# Exploring side-chain changes in a minibinder against a helix-turn-helix protein

The target is a helix-turn-helix domain-containing protein from the Rhizobium/Agrobacterium group.

Target sequence: MGSGPLSLKTVHTPIGDIGMPNNTETPDTQIDLIWGAEEIAKVIGRSARVTFHLLTTGALPARKVGGRWVIERSKLIAFFTGSAS

Starting binder: HLSPEELKKRINMKEIDKIIDEIMRYITRKFKEKMAKMSSGEARMRMRRKMAFFIIAVMNEIRRIIEEAPSLEEAIELIEKLREEVVEELQ

The two are predicted to dock like this:
């Protein structure tokens, strides 16, 4: 993944007793949903207005759940980095 | 007290928003027409990516026009010209 410093540093949180294996540097078993156009905008580094248009035009592969836009973080990052085909 | 200048600014910004919506509707229609003709999921995903970057580029240009134009009236003229360029690019 060559997506730079916006990676999930928070997955390196202190290893609590959540029952997950102690492999916090590679959280490949975690589903991480981003909820809301504002949070999506922060991840892709674009303005809220640009992100709103990307969502409402259908260019981004997000879905609307309960009136809020949602997308998996990995899917969003892969979309812009060209990893998803 | 809304000054005449502030009222004019409000009207001009509403016109800009309208033009942006027209541009986005046109982009959406043209890209969805292209994707509807594609039989491969990979081809459609490439087209979605092109659509996303095209929208980003257009919105960046609009932001620059608003920030740099000598007046909002001139910004409107430049954004209308941009709309024409978008139509040419996508036809």
């Amino acid at each position: 993944m060559g997506s730079g410093p916006l990676s999930l540093k928070t997955v390196h949180t202190p290893i609590g007793d959540i029952g997950m294996p102690n492999n916090t540097e590679t959280p490949d078993t975690q589903i991480d949903l981003i909820w809301g156009a504002e949070e999506i905008a922060k991840v892709i580094g674009r303005s809220a207005r640009v992100t709103f248009h990307l969502l409402t035009t259908g260019a981004l592969p997000a879905r609307k759940v309960g009136g809020r836009w949602v997308i998996e973080r990995s899917k969003l990052i892969a979309f812009f980095t060209g990893s998803a085909s | 007290h809304l000054s005449p200048e502030e009222l004019k600014k409000r009207i001009n910004m509403k016109e800009i928003d309208k033009i942006i919506d027209e541009i986005m509707r046109y982009i959406t229609r043209k890209f969805k027409e292209k994707m509807a003709k594609m039989s491969s999921g990979e081809a459609r995903m490439r087209m979605r990516r092109k659509m996303a970057f095209f929208i980003i580029a257009v919105m960046n240009e609009i932001r620059r026009i608003i920030e740099e134009a000598p007046s909002l009236e001139e910004a409107i003229e430049l954004i209308e010209k941009l709309r024409e360029e978008v139509v040419e690019e996508l036809q």

All structures and shifts in binding described here are computed predictions, not measurements.

## R49->E

Binder R49, in helix 2, rests against target F79 and hydrogen-bonds to its backbone. In simulations of the complex, the R49->E variant is predicted to bind far less favorably than the starting design. No reliable binding arrangement emerges, perhaps because glutamate is shorter and cannot donate that hydrogen bond.

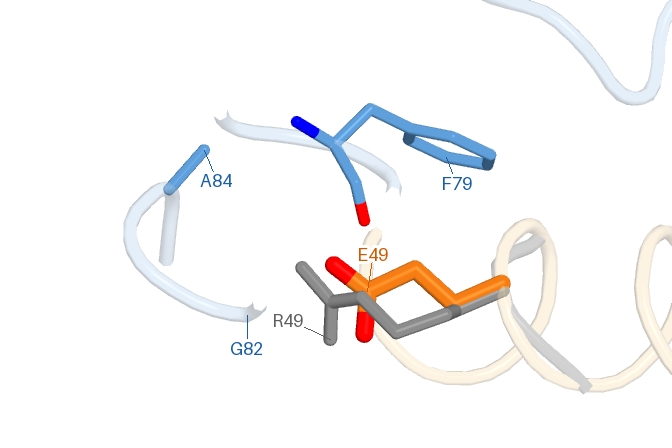
R49->E overlaid on the earlier pose near target F79, G82 and A84, with the old side chain gray, the new one orange and target residues blue. The close-ups each come from a single predicted structure, whose polar contacts are dashed; the text goes by what most predictions agree on, which may be fewer bonds.

## R48->M

Next door, binder R48 hydrogen-bonds to the backbone of target loop residues G58 and L60 and lies against P61 and F79. The binder with R48->M is predicted to underperform the starting design by a wide margin. Its placement becomes uncertain, plausibly because methionine has no donor groups to offer the loop.

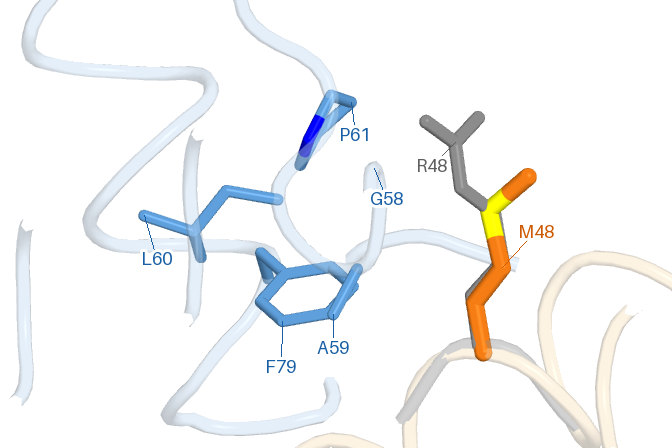
R48->M overlaid on the earlier pose, with target G58, L60, P61 and F79.

## D21->L

Binder D21, in helix 1, only grazes target H53. For the D21->L variant, the modelled interface binds much worse. The complex has no trustworthy pose, and so faint an original contact does not explain the loss.

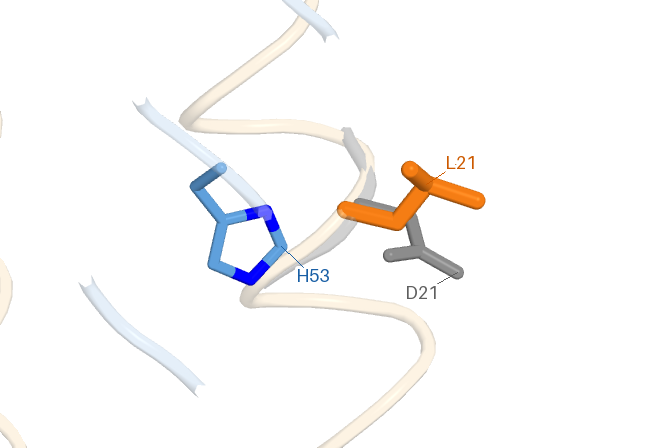
D21->L overlaid on the earlier pose beside target H53.

## R49->H

Histidine now replaces binder R49, the arginine that leans on and hydrogen-bonds to target F79. With R49->H in place, predicted binding falls steeply. New contacts cannot be assigned. Histidine and glutamate are both shorter than arginine, which suggests that reach matters here.

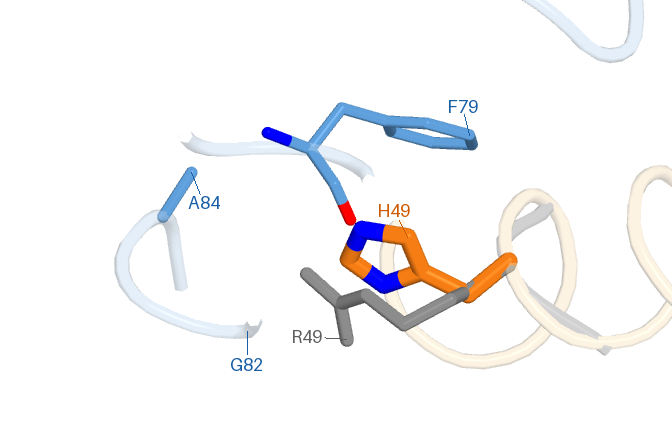
R49->H overlaid on the earlier pose, with target F79, G82 and A84.

## I55->L

Binder I55, in helix 2, nestles against target L54 and T57. The expected effect of I55->L is that binding gets much weaker. The binder finds no convincing position. Leucine has the same size and a similarly nonpolar character, so the fit may depend on where the side chain branches.

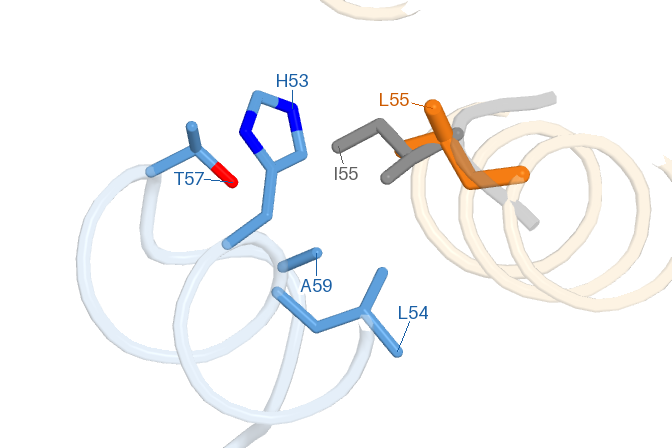
I55->L with target H53, L54, T57 and A59.

## I55->H

This change puts a polar ring where binder I55 meets target L54 and T57. With I55->H installed, the binder is predicted to prove far inferior to the starting design. Its pose is again unresolved; like leucine, histidine probably cannot reproduce the shape of isoleucine.

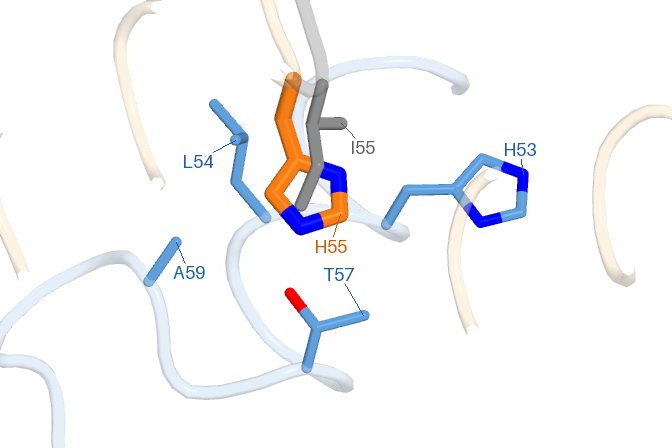
I55->H with target H53, L54, T57 and A59.

## I20->W

Binder I20, in helix 1, brushes target R49 and H53. In simulations, the I20->W variant is computed to bind much less favorably than the starting design. The tryptophan does lie against target R49, but its bulk may keep the surrounding surfaces from settling together.

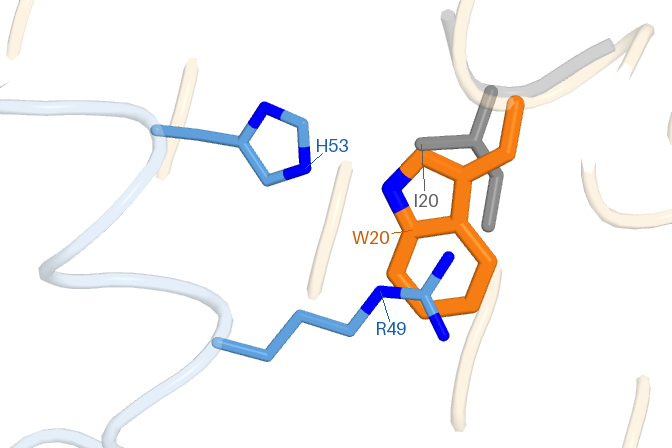
I20->W with target R49 and H53.

## M51->E

Binder M51, in helix 2, covers target T57 and A59. The binder with M51->E is computed to fall well short of the starting design. No dependable complex is predicted, probably because a carboxylate is costly to bury against these small, uncharged residues.

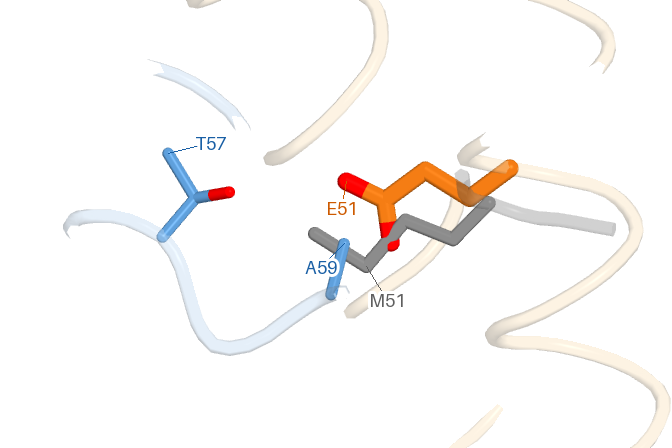
M51->E with target T57 and A59.

## M59->Y

Farther along helix 2, binder M59 fits against R49, V50 and H53 on a target helix. For the M59->Y variant, the interface is predicted to bind far worse. Its geometry is uncertain, but a rigid ring may not fit where flexible methionine does.

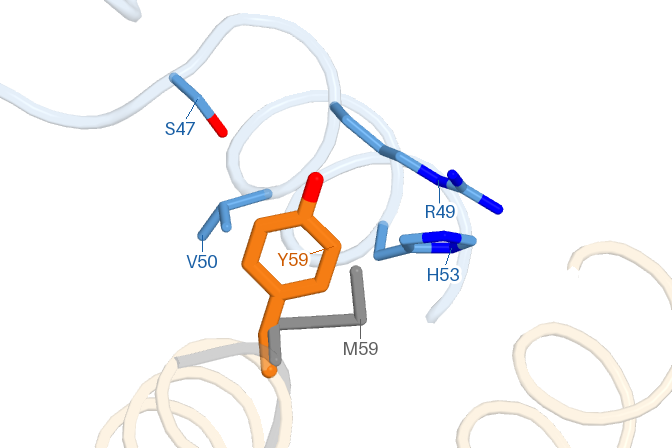
M59->Y overlaid on the earlier pose, with target S47, R49, V50 and H53.

## N60->E

Binder N60, in helix 2, makes only glancing contact with target loop residue R46. With N60->E in place, predicted binding rises above that of the starting design. The glutamate holds no steady target contact in this model, though attraction to the positive R46 nearby could account for the gain. This variant becomes the best design so far, and N60->E is carried forward.

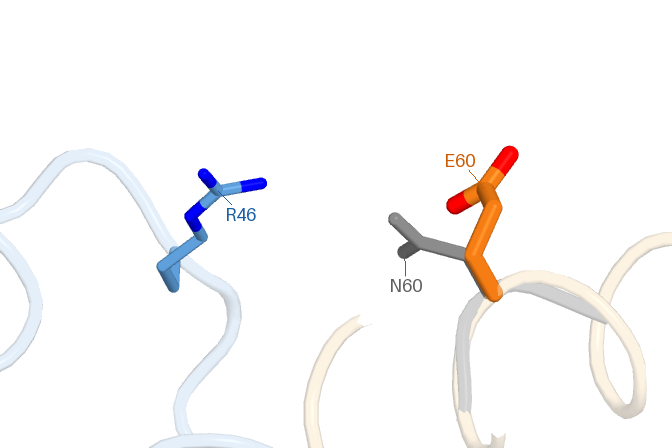
N60->E beside target R46.

## M13->E

Binder M13, in helix 1, has no lasting contact with the target. The expected effect of M13->E is that binding gets neither appreciably stronger nor weaker than in the best design so far. Glutamate finds no partner either, which likely explains the tie, and the change is not kept.

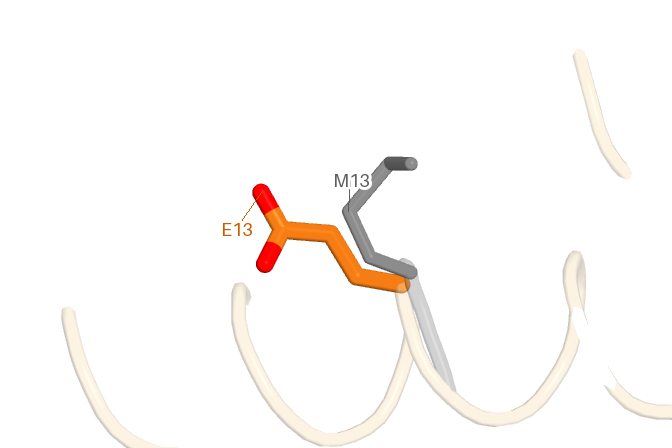
M13->E with the old binder overlaid on the new pose and no target residue close enough to draw.

## E33->R

This change reverses the charge of binder E33, a helix 1 residue with no regular target partner. With E33->R installed, the binder is predicted to prove roughly equivalent to the best design so far. The arginine also stays unengaged. Elsewhere, binder I56 picks up contact with target F80, to no evident benefit, and E33 stays.

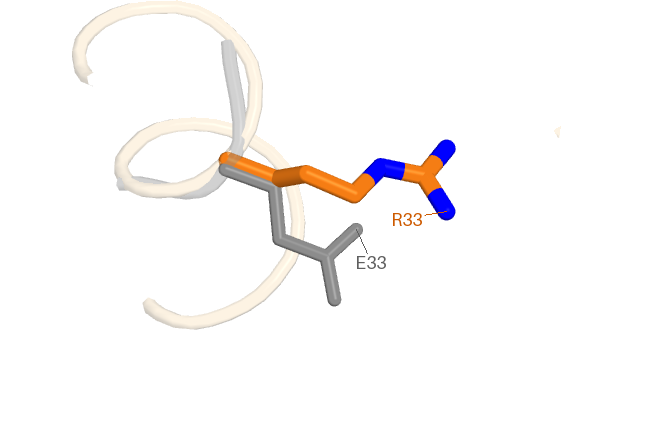
E33->R, with no target residue close enough to draw.

## R48->K

Lysine keeps the positive charge of binder R48, which bonds to the backbone of target G58 and L60 and touches P61 and F79. In simulations, the R48->K variant is predicted to bind less favorably than the best design so far. Lysine retains only the F79 contact, while binder I56 gains target F80. Charge alone seems insufficient: arginine's branched tip can bridge backbone carbonyls in a way that a single amine struggles to match.

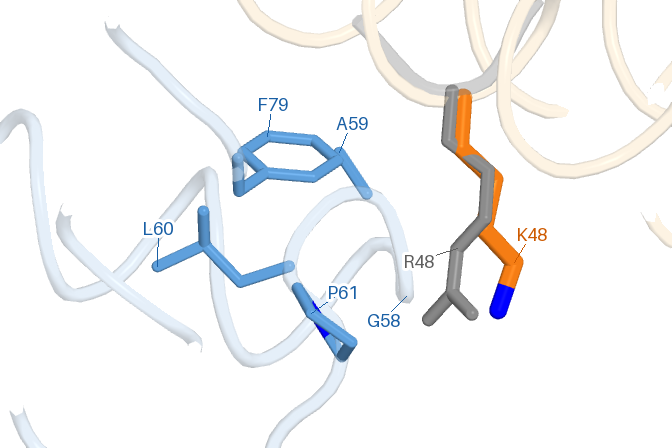
R48->K with target G58, L60, P61 and F79.

## R48->I

Here a short, nonpolar side chain replaces binder R48 at the same target loop. The binder with R48->I is predicted to underperform the best design so far. Isoleucine meets target A59 and F79, and binder A52 also reaches A59, but the hydrogen bonds and P61 contact disappear. The new nonpolar contacts apparently cannot compensate.

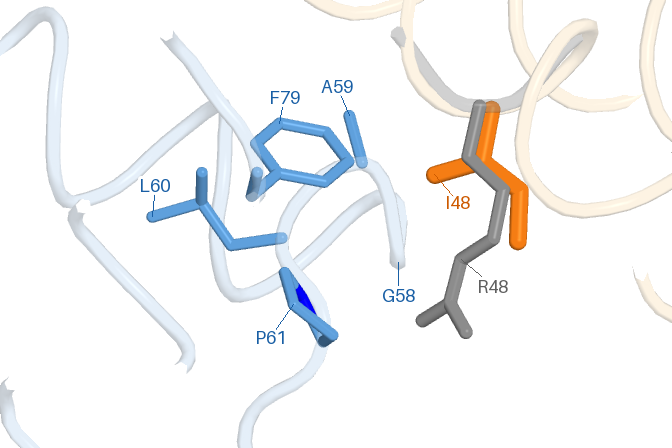
R48->I with target G58, A59, L60, P61 and F79.

## T28->Y

Binder T28, in helix 1, just reaches target T57. For the T28->Y variant, the modelled interface binds far worse than that of the best design so far. No clear pose results; tyrosine may be too large for the gap between the proteins.

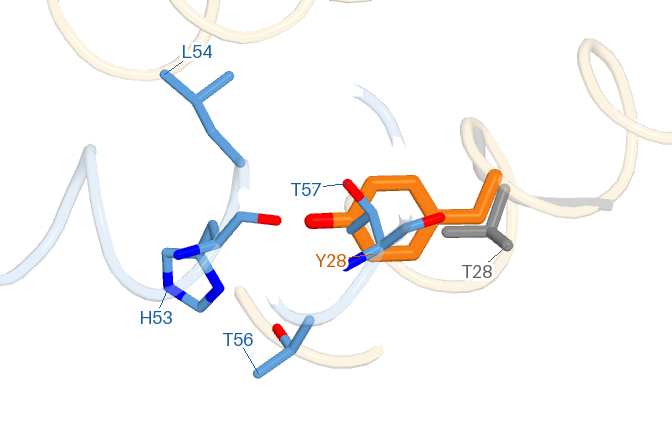
T28->Y overlaid on the earlier pose, with target H53, L54, T56 and T57.

## M24->L

One helical turn earlier, binder M24 presses against target H53. With M24->L in place, predicted binding falls sharply. The binder cannot be placed with confidence, possibly because shorter, branched leucine fails to reach the histidine as methionine does.

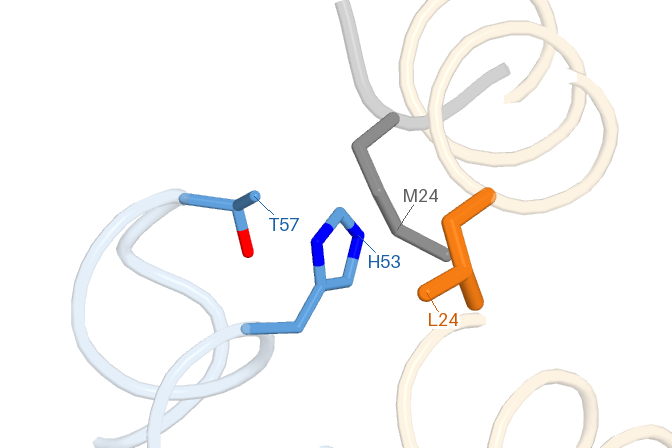
M24->L with target H53 and T57.

## I20->M

This change gives binder I20, at the fringe of target R49 and H53, a longer and more flexible side chain. The expected effect of I20->M is that binding gets much weaker. Methionine settles against target R49, and the binder shifts position. Tryptophan makes the same contact and also loses, suggesting that longer side chains disturb the seating of helix 1.

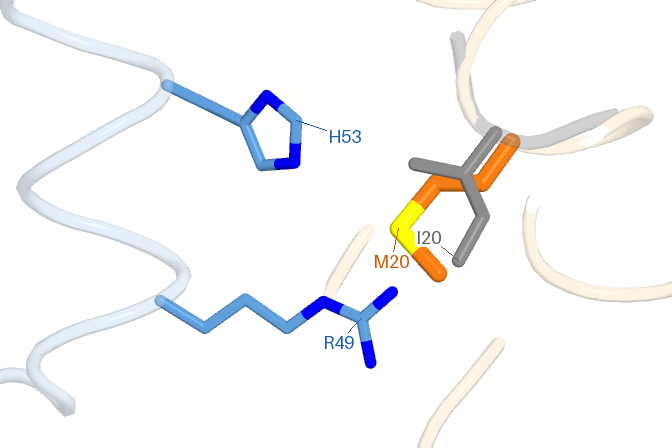
I20->M with target R49 and H53.

## R63->E

Binder R63, in helix 2, makes no persistent target contact. With R63->E installed, the binder is predicted to prove superior to the best design so far. E63 hydrogen-bonds to target S47, while binder I56 gains target F80 and binder M59 loses target V50.

The new bond probably helps, as may swapping a positive charge for a negative one near target R46 and R49. The F80 contact is a weaker explanation, since it also appears in variants that bring no gain. R63->E joins N60->E in the best design so far.

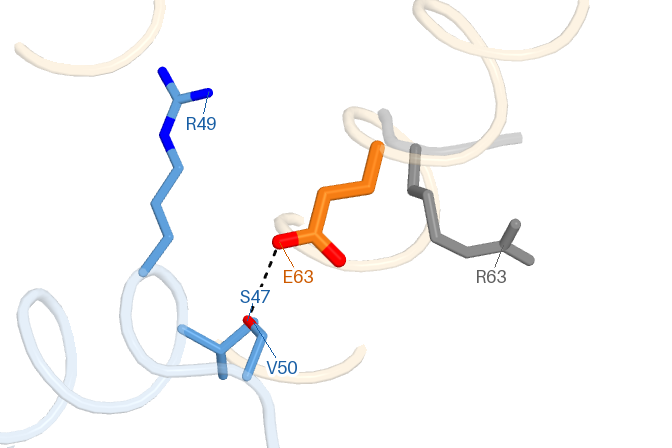
R63->E with target S47, R49 and V50.

## K32->Q

Binder K32, in helix 1, skims target T57. In simulations, the K32->Q variant is predicted to bind about as favorably as the best design so far. Glutamine touches T57 just as lightly, so the charge here seems to matter little. The change is not kept.

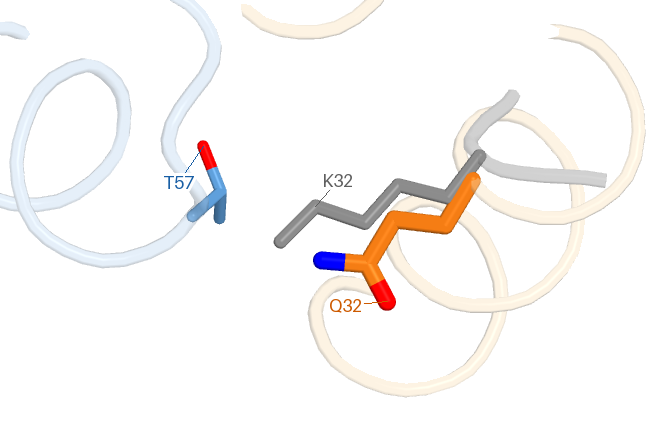
K32->Q beside target T57.

## The final design

The best design overall carries N60->E/R63->E and is predicted to bind far better than the start.

Final binder: HLSPEELKKRINMKEIDKIIDEIMRYITRKFKEKMAKMSSGEARMRMRRKMAFFIIAVMEEIERIIEEAPSLEEAIELIEKLREEVVEELQ

In its confidently modelled interface, binder E60 forms a salt bridge with target R46, which is not steadily present with N60->E alone.

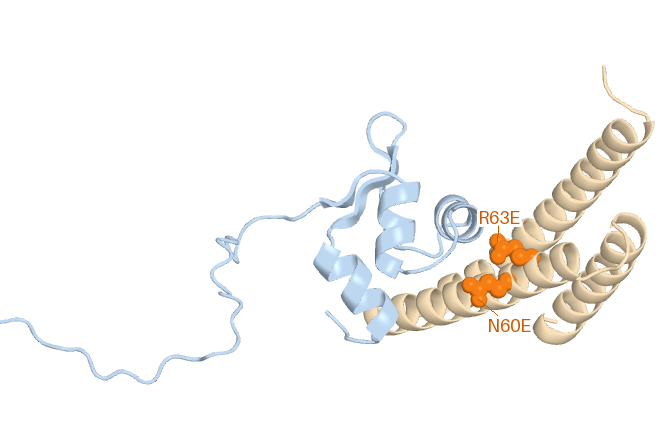
The final complex, with the target pale blue, the binder pale orange and the N60->E/R63->E side chains as orange spheres.

## What this target wants from a binder

The predictions favor a closely fitted nonpolar face on helix 2. Binder M51, I55, I56 and M59 cover the target surface around H53, L54, T57 and A59, while binder M45, R49, A52 and F53 meet the target's F79 and F80 patch. Arginine is preferred at binder position 48, where it hydrogen-bonds to the target loop backbone, and at 49, probably for its reach. From helix 1, compact I20 and flexible M24 rest on target H53.

Beside this core, the predictions favor acidic side chains: binder D17 pairs with target R49, binder E60 with target R46, and binder E63 with target S47.

They disfavor large rings at binder positions 20, 28 and 59, glutamate at 51 and leucine at 21. Even the mild changes I55->L, M24->L and I20->M carry large predicted costs, so nonpolar positions appear to need a particular shape. The changes tried at peripheral binder positions 13, 32 and 33 make little difference.